Nanobody substitutions against an XRE family transcriptional regulator

The target was an XRE family transcriptional regulator from Pseudomonadota, possibly a single domain of it: MRMRSELMMSLDDLIKKKAWTQAEAARHLGITQPRVSELVNGKIQLFSLDQLMTLLARAGYRVEMKVKKIRAQKRAA

The starting nanobody, numbered sequentially along its chain, was: QVQLVESGGGLVQAEGSLRLSCLVSGDVSSLLRAGWYRQAPGKQREFVARILSENATLYADSVRGRFTISKDNSKKTLYLQMGSLQPEDTAVYYCRLKYSGDYWGQGTQVTVSS

This is the structural model for those sequences.
Amino acid sequence: MRMRSELMMSLDDLIKKKAWTQAEAARHLGITQPRVSELVNGKIQLFSLDQLMTLLARAGYRVEMKVKKIRAQKRAA
Amino acid sequence: QVQLVESGGGLVQAEGSLRLSCLVSGDVSSLLRAGWYRQAPGKQREFVARILSENATLYADSVRGRFTISKDNSKKTLYLQMGSLQPEDTAVYYCRLKYSGDYWGQGTQVTVSS
């Protein structure tokens, strides 16, 4: 939940910084305009982590993660 | 009441390295969502890097593999380690923090000579 929220906020910030309309964002991100609306309205439950990372990559950003011994995380419940 | 002060900029030769620091003052307990932007002369300010979590960072594709963002919560300091610098990295670098508001530093100049 928290990681997806941070990625969605990054995408929303990008869209605002580029001054894209939702239609323009849809073209650049390779998704439908209704899908962009779900994104900018924060409908986190409709997006997987993989989907959000793919959208960021299409926008020219890379998420770097350290896959190591991770203590118990607050994920799903 | 939140203030950001960048430092560590300067003139460096191509392929060189610099480490930028951003000291955050005020009532701030977390550097999550803290990041770096840059603006070259005559260009729009562009994203460089941001902390997403304790184990995840976001980078612009143009700096991937060359720059490393990090933080030290106890010192309220955000860092950007810049390696393999090229002339196109020349810009004013700004730190940004989205906390209770949207805060920007005044910037630090980085100039990479060929």
């Amino acid at each position: 939940m928290r990681m997806r929220s941070e990625l969605m906020m990054s995408l929303d910030d990008l869209i605002k910084k580029k001054a894209w309309t939702q239609a323009e964002a849809a073209r650049h991100l390779g998704i439908t305009q209704p899908r962009v609306s779900e994104l900018v309205n924060g409908k986190i439950q409709l997006f997987s982590l993989d989907q959000l990372m793919t959208l960021l990559a299409r926008a020219g950003y890379r998420v770097e993660m350290k896959v190591k011994k991770i203590r118990a995380q607050k994920r799903a419940a | 009441q939140v203030q950001l002060v960048e430092s560590g900029g300067g003139l460096v030769q191509a392929e060189g390295s610099l480490r930028l620091s951003c000291l955050v003052s005020g009532d701030v307990s977390s550097l999550l969502r803290a990041g770096w932007y840059r603006q070259a002369p005559g260009k729009q300010r562009e994203f460089v890097a941001r902390i997403l979590s304790e184990n995840a960072t976001l980078y612009a594709d143009s700096v991937r593999g060359r720059f490393t963002i990090s933080k030290d919560n106890s010192k309220k300091t955000l860092y950007l380690q810049m390696g393999s610098l090229q002339p196109e990295d020349t810009a004013v670098y700004y730190c940004r923090l989205k906390y209770s508001g949207d805060y920007w530093g005044q910037g630090t100049q980085v100039t990479v000579s060929s």

All structures and effects came from comparing computed predictions of the interface, and none was measured.

The first variant, T57N, altered a CDR2 residue whose backbone hydrogen-bonded to that of target E64. Predicted binding stayed about where it was, and the starting design remained the baseline. N57 made the same bond, which needs no particular side chain.

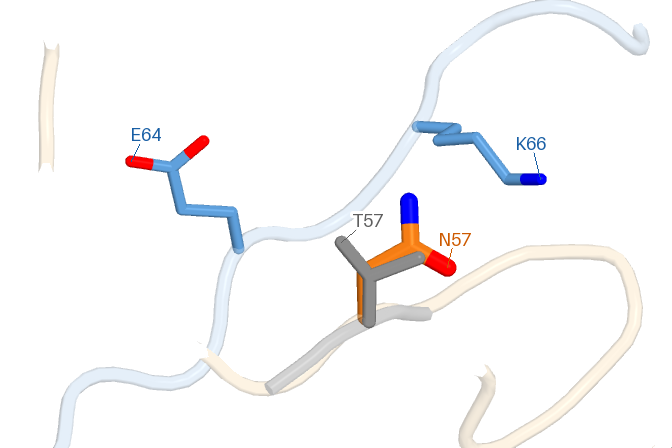
T57N near target E64 and K66, with the old side chain in gray, the new one in orange and target residues in blue. Dashes in these pictures mark polar contacts in a single prediction; the discussion ignores those that don't recur across predictions.

R33L replaced a CDR1 arginine that lay against target E6 and M9 and formed a salt bridge with E6. It made for a worse predicted binder. The nanobody could not be placed reliably, possibly because leucine has no charge to pair with E6.

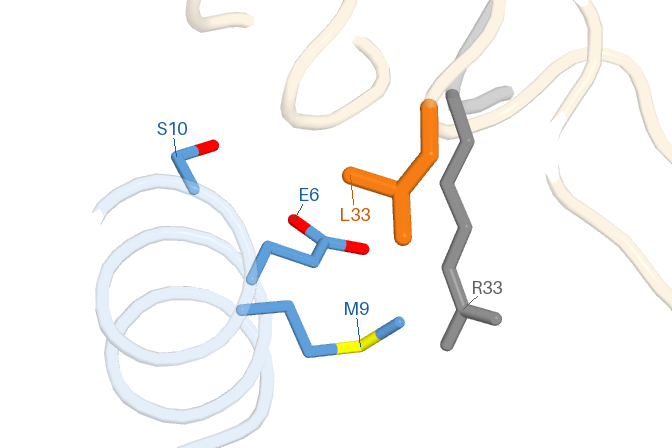
R33L beside target E6, M9 and S10.

T57D put an acid at the binder position that paired with the backbone of target E64. The change was roughly neutral for predicted binding and was not kept. D57 preserved the backbone bond and formed a salt bridge with target K66, while binder R64 gained contact with target E64. Exposed ion pairs compete with water, which may explain the lack of benefit.

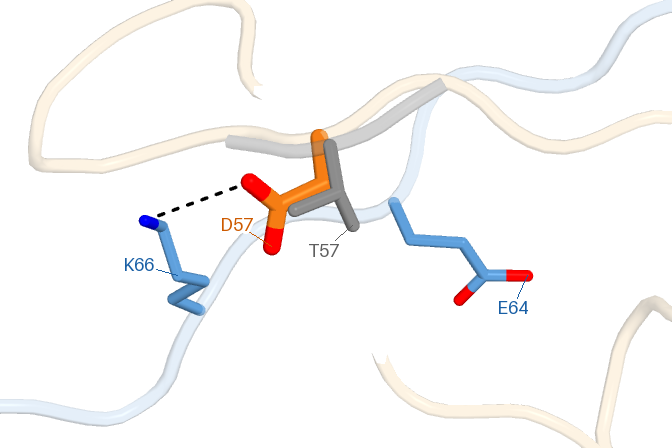
T57D beside target E64 and K66.

L52K introduced a positive charge where a CDR2 leucine touched target M3, L7 and V63. Predicted binding went down. No dependable pose emerged, but those three neighbours are hydrophobic, and burying a charge among them would probably be costly.

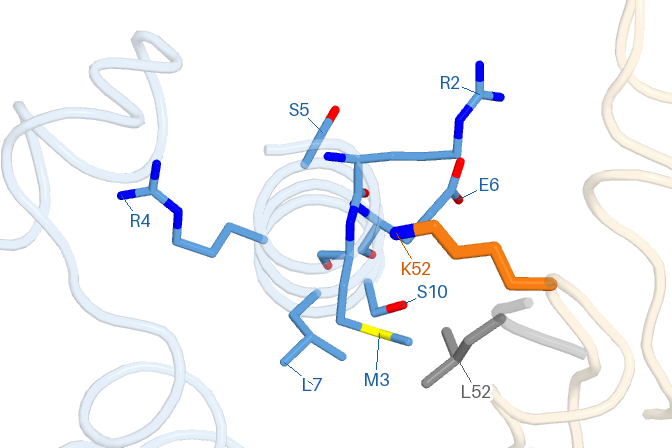
L52K overlaid on the baseline pose, near target M3, E6, L7 and S10.

R33Q exchanged the binder arginine that met target E6 and M9 for a neutral amide. The result was a poorer binder in the prediction. Its position on the target was uncertain. Glutamine can donate hydrogen bonds, so polarity alone seemed insufficient to replace arginine.

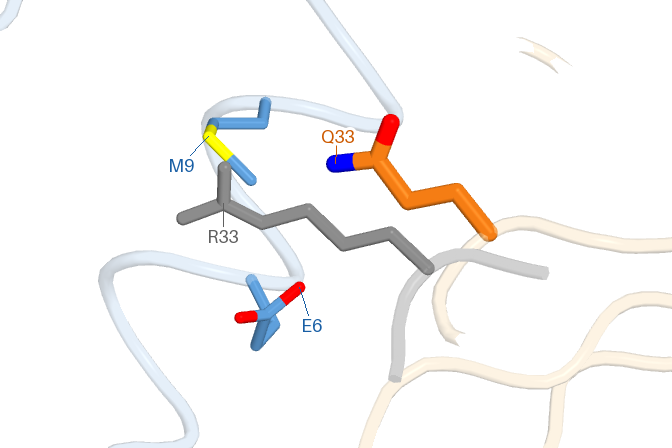
R33Q beside target E6 and M9.

L52E placed a negative charge at the binder leucine that contacted target M3, L7 and V63. The substitution hurt modelled binding, and the new contacts could not be trusted. With both charges faring badly, loss of hydrophobic packing was a likelier cause than the sign of the charge.

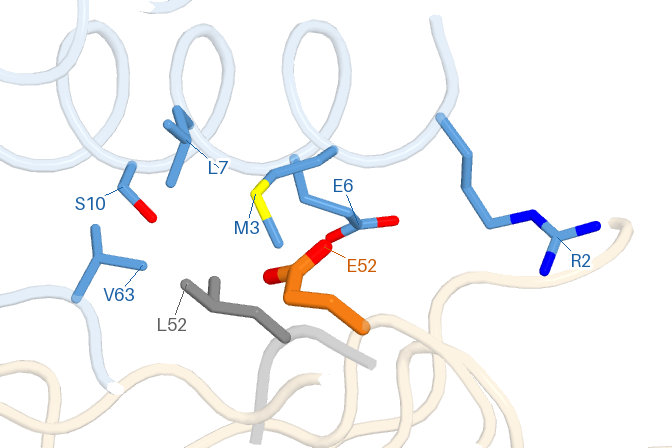
L52E among target M3, E6, L7 and V63.

L52Y offered an aromatic ring to the same patch of target M3, L7 and V63. Computed binding fell, leaving no well-defined complex. Tyrosine is bulkier than leucine and ends in a hydroxyl, so the site appeared to prefer a compact, fully nonpolar side chain.

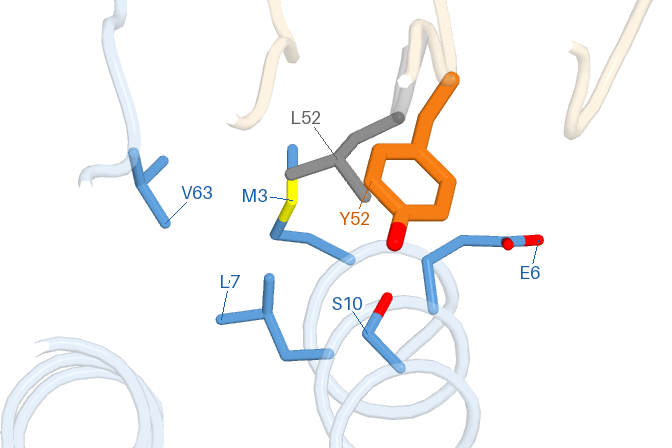
L52Y overlaid on the baseline pose, near target M3, L7 and V63.

R33F set a phenyl ring in place of the binder arginine next to target E6 and M9. This gave a weaker predicted binder with no settled orientation. A ring might suit methionine, but it could not supply the salt bridge to E6.

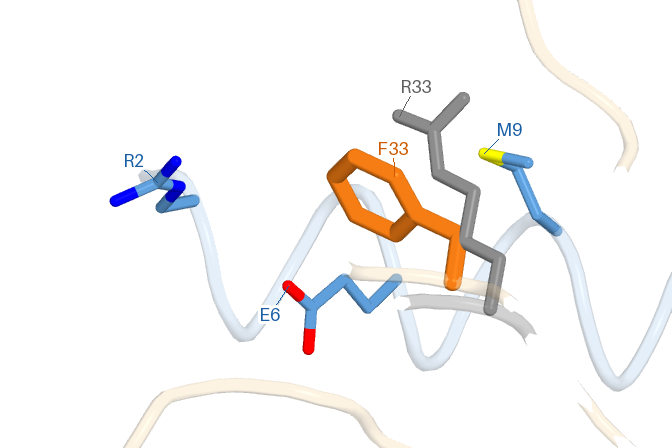
R33F beside target R2, E6 and M9.

A56E lengthened and charged a small CDR2 residue that rested on target M3. The change harmed predicted binding. The docking was unreliable, so either the bulk or the charge of glutamate could have been responsible.

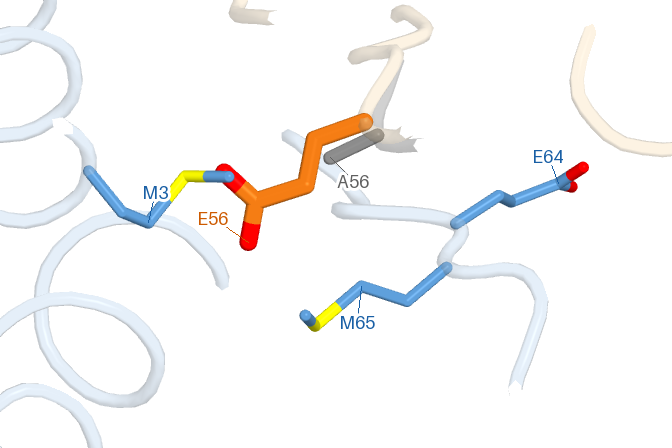
A56E overlaid on the baseline pose, near target M3, E64 and M65.

A56D put a shorter acid at the same binder alanine beside target M3. Expected binding dropped, again without a credible pose. Aspartate is still larger and much more polar than alanine, and probably made a poor neighbour for methionine.

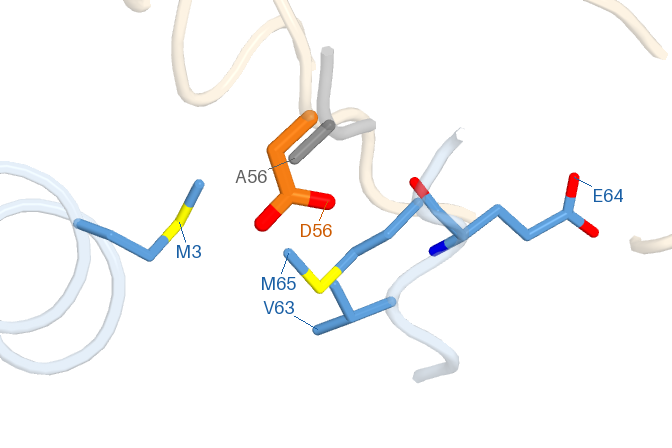
A56D overlaid on the baseline pose, near target M3, V63, E64 and M65.

R33M substituted a long, flexible, uncharged chain for the binder arginine touching target E6 and M9. It made for a worse modelled binder whose contacts were unresolved. Four quite different neutral residues had now fallen short here, pointing to the positive charge as the missing feature.

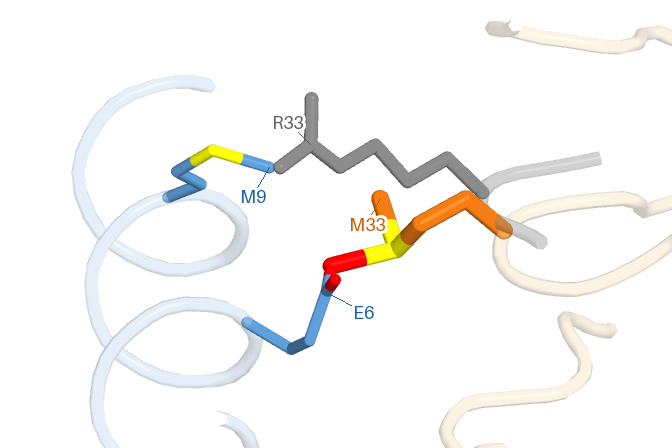
R33M beside target E6 and M9.

A56R brought a large basic side chain to the binder position that lay on target M3. It hurt computed binding, and no trustworthy arrangement was found. Since acids and a base had all lost ground, the position seemed to need something small or nonpolar, perhaps both.

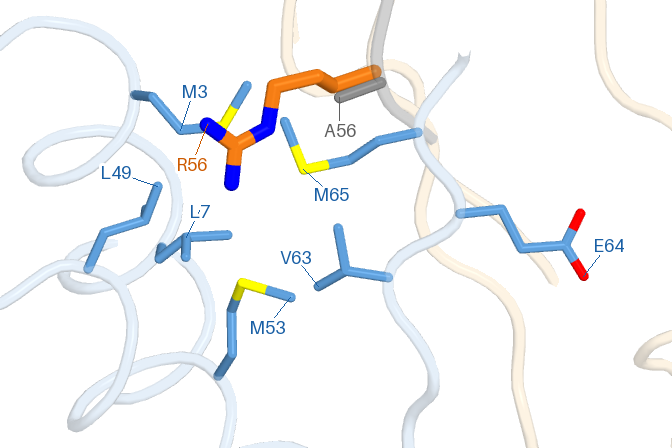
A56R overlaid on the baseline pose, near target M3, L7, V63 and M65.

N55P + Y59F changed two CDR2 residues. N55 had shared a backbone hydrogen bond with target K66, while Y59 had shared one with target R62 and leaned on target E64. Predicted binding declined, and the pose became uncertain. Proline restricts the backbone and lacks an amide hydrogen, so it may have disturbed pairing with the target strand, although neither substitution was tested alone.

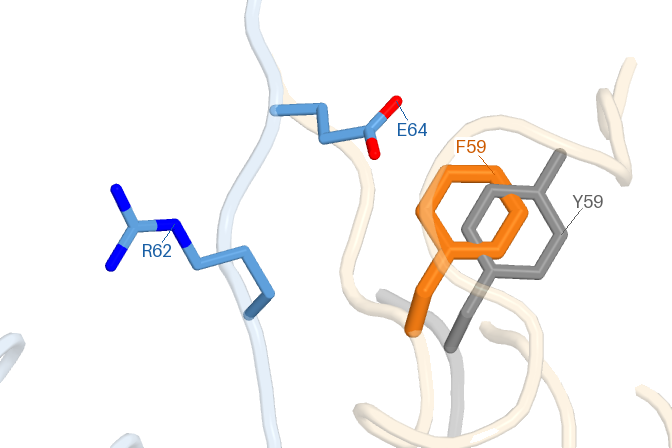
Y59F beside target R62 and E64.

R96N removed a CDR3 arginine that formed a salt bridge with target D13. It made for a better predicted binder and replaced the starting design as the baseline. N96 had no consistent contact with the target, while binder A60 now touched target Y61. The contacts did not readily explain the gain. One possibility was less crowding of positive charge around D13, which binder K98 also engaged.

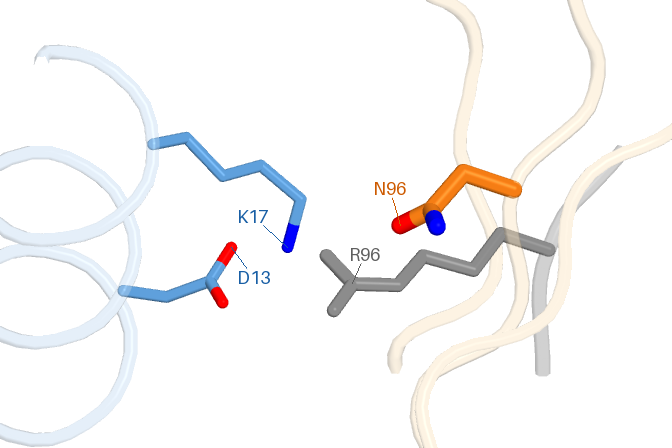
R96N near target D13 and K17.

S53T + Y59V placed two beta-branched residues in CDR2. S53 had only grazed target M3, and Y59 had bonded to the backbone of target R62 while resting against E64. The pair helped predicted binding and joined R96N in the baseline. T53 brushed target R2, M3 and E6, V59 kept the tyrosine's contacts, and binder L52 gained contact with target E6. Valine favors extended backbones and may have steadied the strand pairing, but the credit could not be assigned to either substitution.

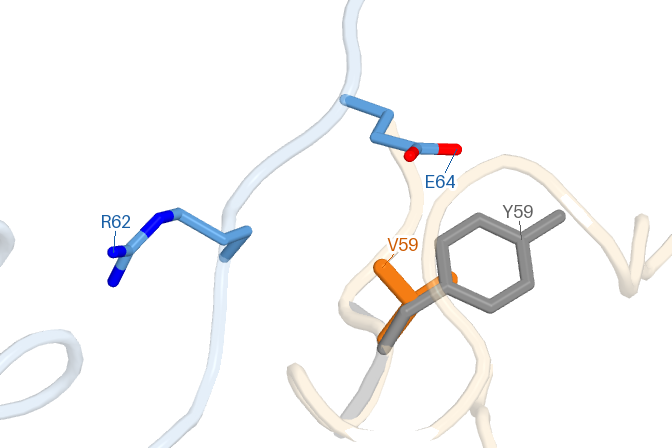
Y59V beside target R62 and E64.

R33L + T53G replaced the binder arginine that paired with target E6 and touched M9, along with the threonine that skimmed target R2, M3 and E6. Modelled binding went down, so neither was kept. L33 lay against E6 and M9, the G53 backbone hydrogen-bonded to E6, and binder L52 picked up contact with M3. These contacts apparently did not make up for the lost salt bridge, though the flexibility of glycine may also have contributed.

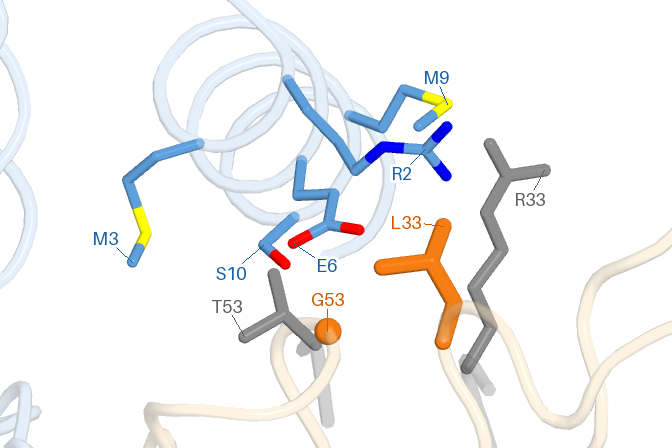
R33L + T53G near target R2, M3, E6 and M9.

K98L put a hydrophobic residue in place of the CDR3 lysine that formed a salt bridge with target D13. This produced a stronger predicted binder, which became the baseline. L98 settled against target M9 and D13. Covering part of the methionine was plausibly worth more than the ion pair it replaced.

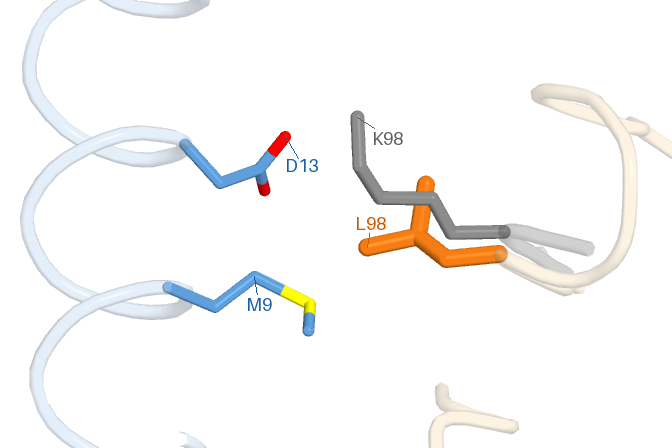
K98L beside target M9 and D13.

R50Q neutralized a CDR2 arginine that, in this baseline, hydrogen-bonded to target S10 and formed a salt bridge with target D13. The change weakened predicted binding and was dropped. Q50 still reached S10, but the salt bridge disappeared, as did the hydrogen bond from binder Y37 to D13. With binder R96 and K98 already gone, D13 probably depended on R50 as its remaining positive partner.

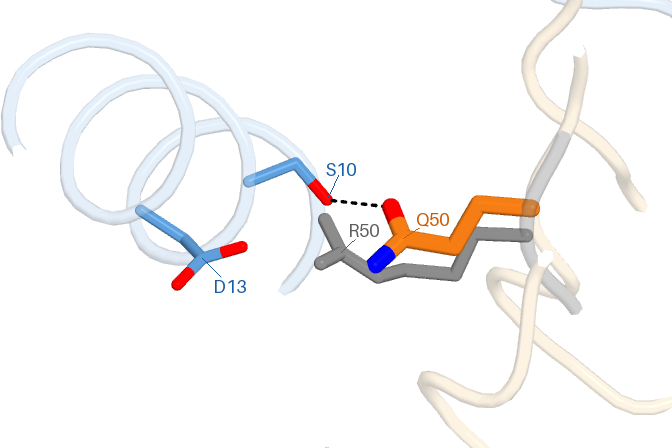
R50Q beside target S10 and D13.

L58S shrank a CDR2 leucine nestled among target L56, Y61 and V63 to a small polar residue. Predicted binding fell sharply, and the baseline stood. No reliable complex was obtained. Serine would leave that hydrophobic patch largely uncovered, and the size of the loss suggested that the leucine was a central anchor.

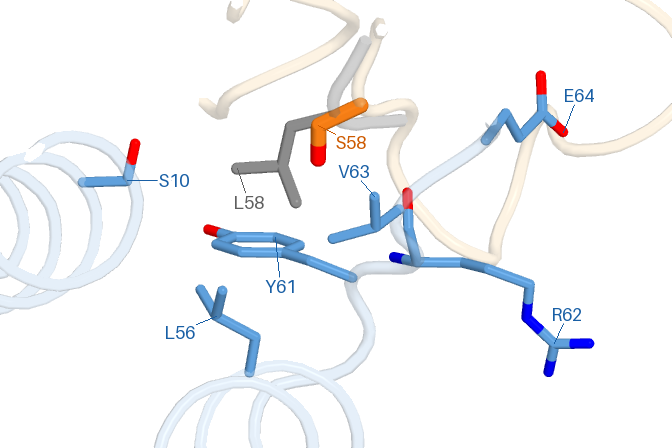
L58S overlaid on the baseline pose, near target L56, Y61 and V63.

The best design overall carried S53T + Y59V + R96N + K98L. It was predicted to bind far better than the starting nanobody, with moderate confidence in the modelled interface. Its sequence was: QVQLVESGGGLVQAEGSLRLSCLVSGDVSSLLRAGWYRQAPGKQREFVARILTENATLVADSVRGRFTISKDNSKKTLYLQMGSLQPEDTAVYYCNLLYSGDYWGQGTQVTVSS

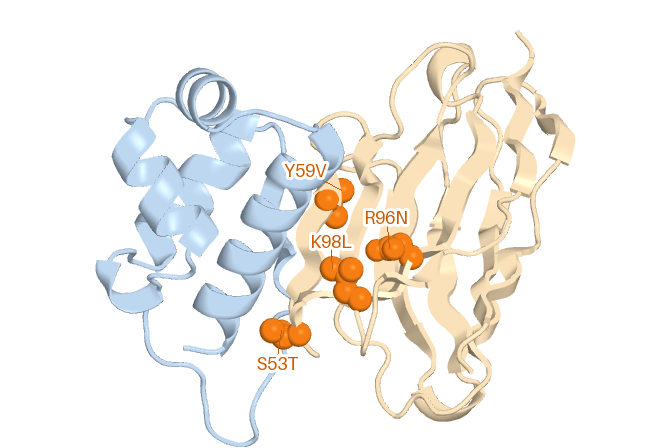
The final complex, with the target in pale blue, the binder in pale orange and the side chains that differ from the start as orange spheres.

Taken together, the predictions favored a binder whose backbone at positions 55, 57, 59 and 61 paired with target K66, E64, R62 and G60. Position 57 accepted threonine, asparagine or aspartate, and valine served at 59. Beside this pairing, they favored closely fitted nonpolar side chains: binder L58 against target L56, Y61 and V63, binder L52 against target L7 and V63, and the small binder A56 against target M3 and M65.

Along the target helix, the predictions favored selective placement of positive charge, with binder R33 facing E6 and binder R50 facing S10 and D13. Nearby in CDR3, asparagine at 96 and leucine at 98 did better than the original basic residues, so a salt bridge was not in itself a sign of benefit. The changes to avoid were neutralizing binder R33 or R50, putting charge or bulk at 52 or 56, making 58 small and polar and, less certainly, placing proline at 55.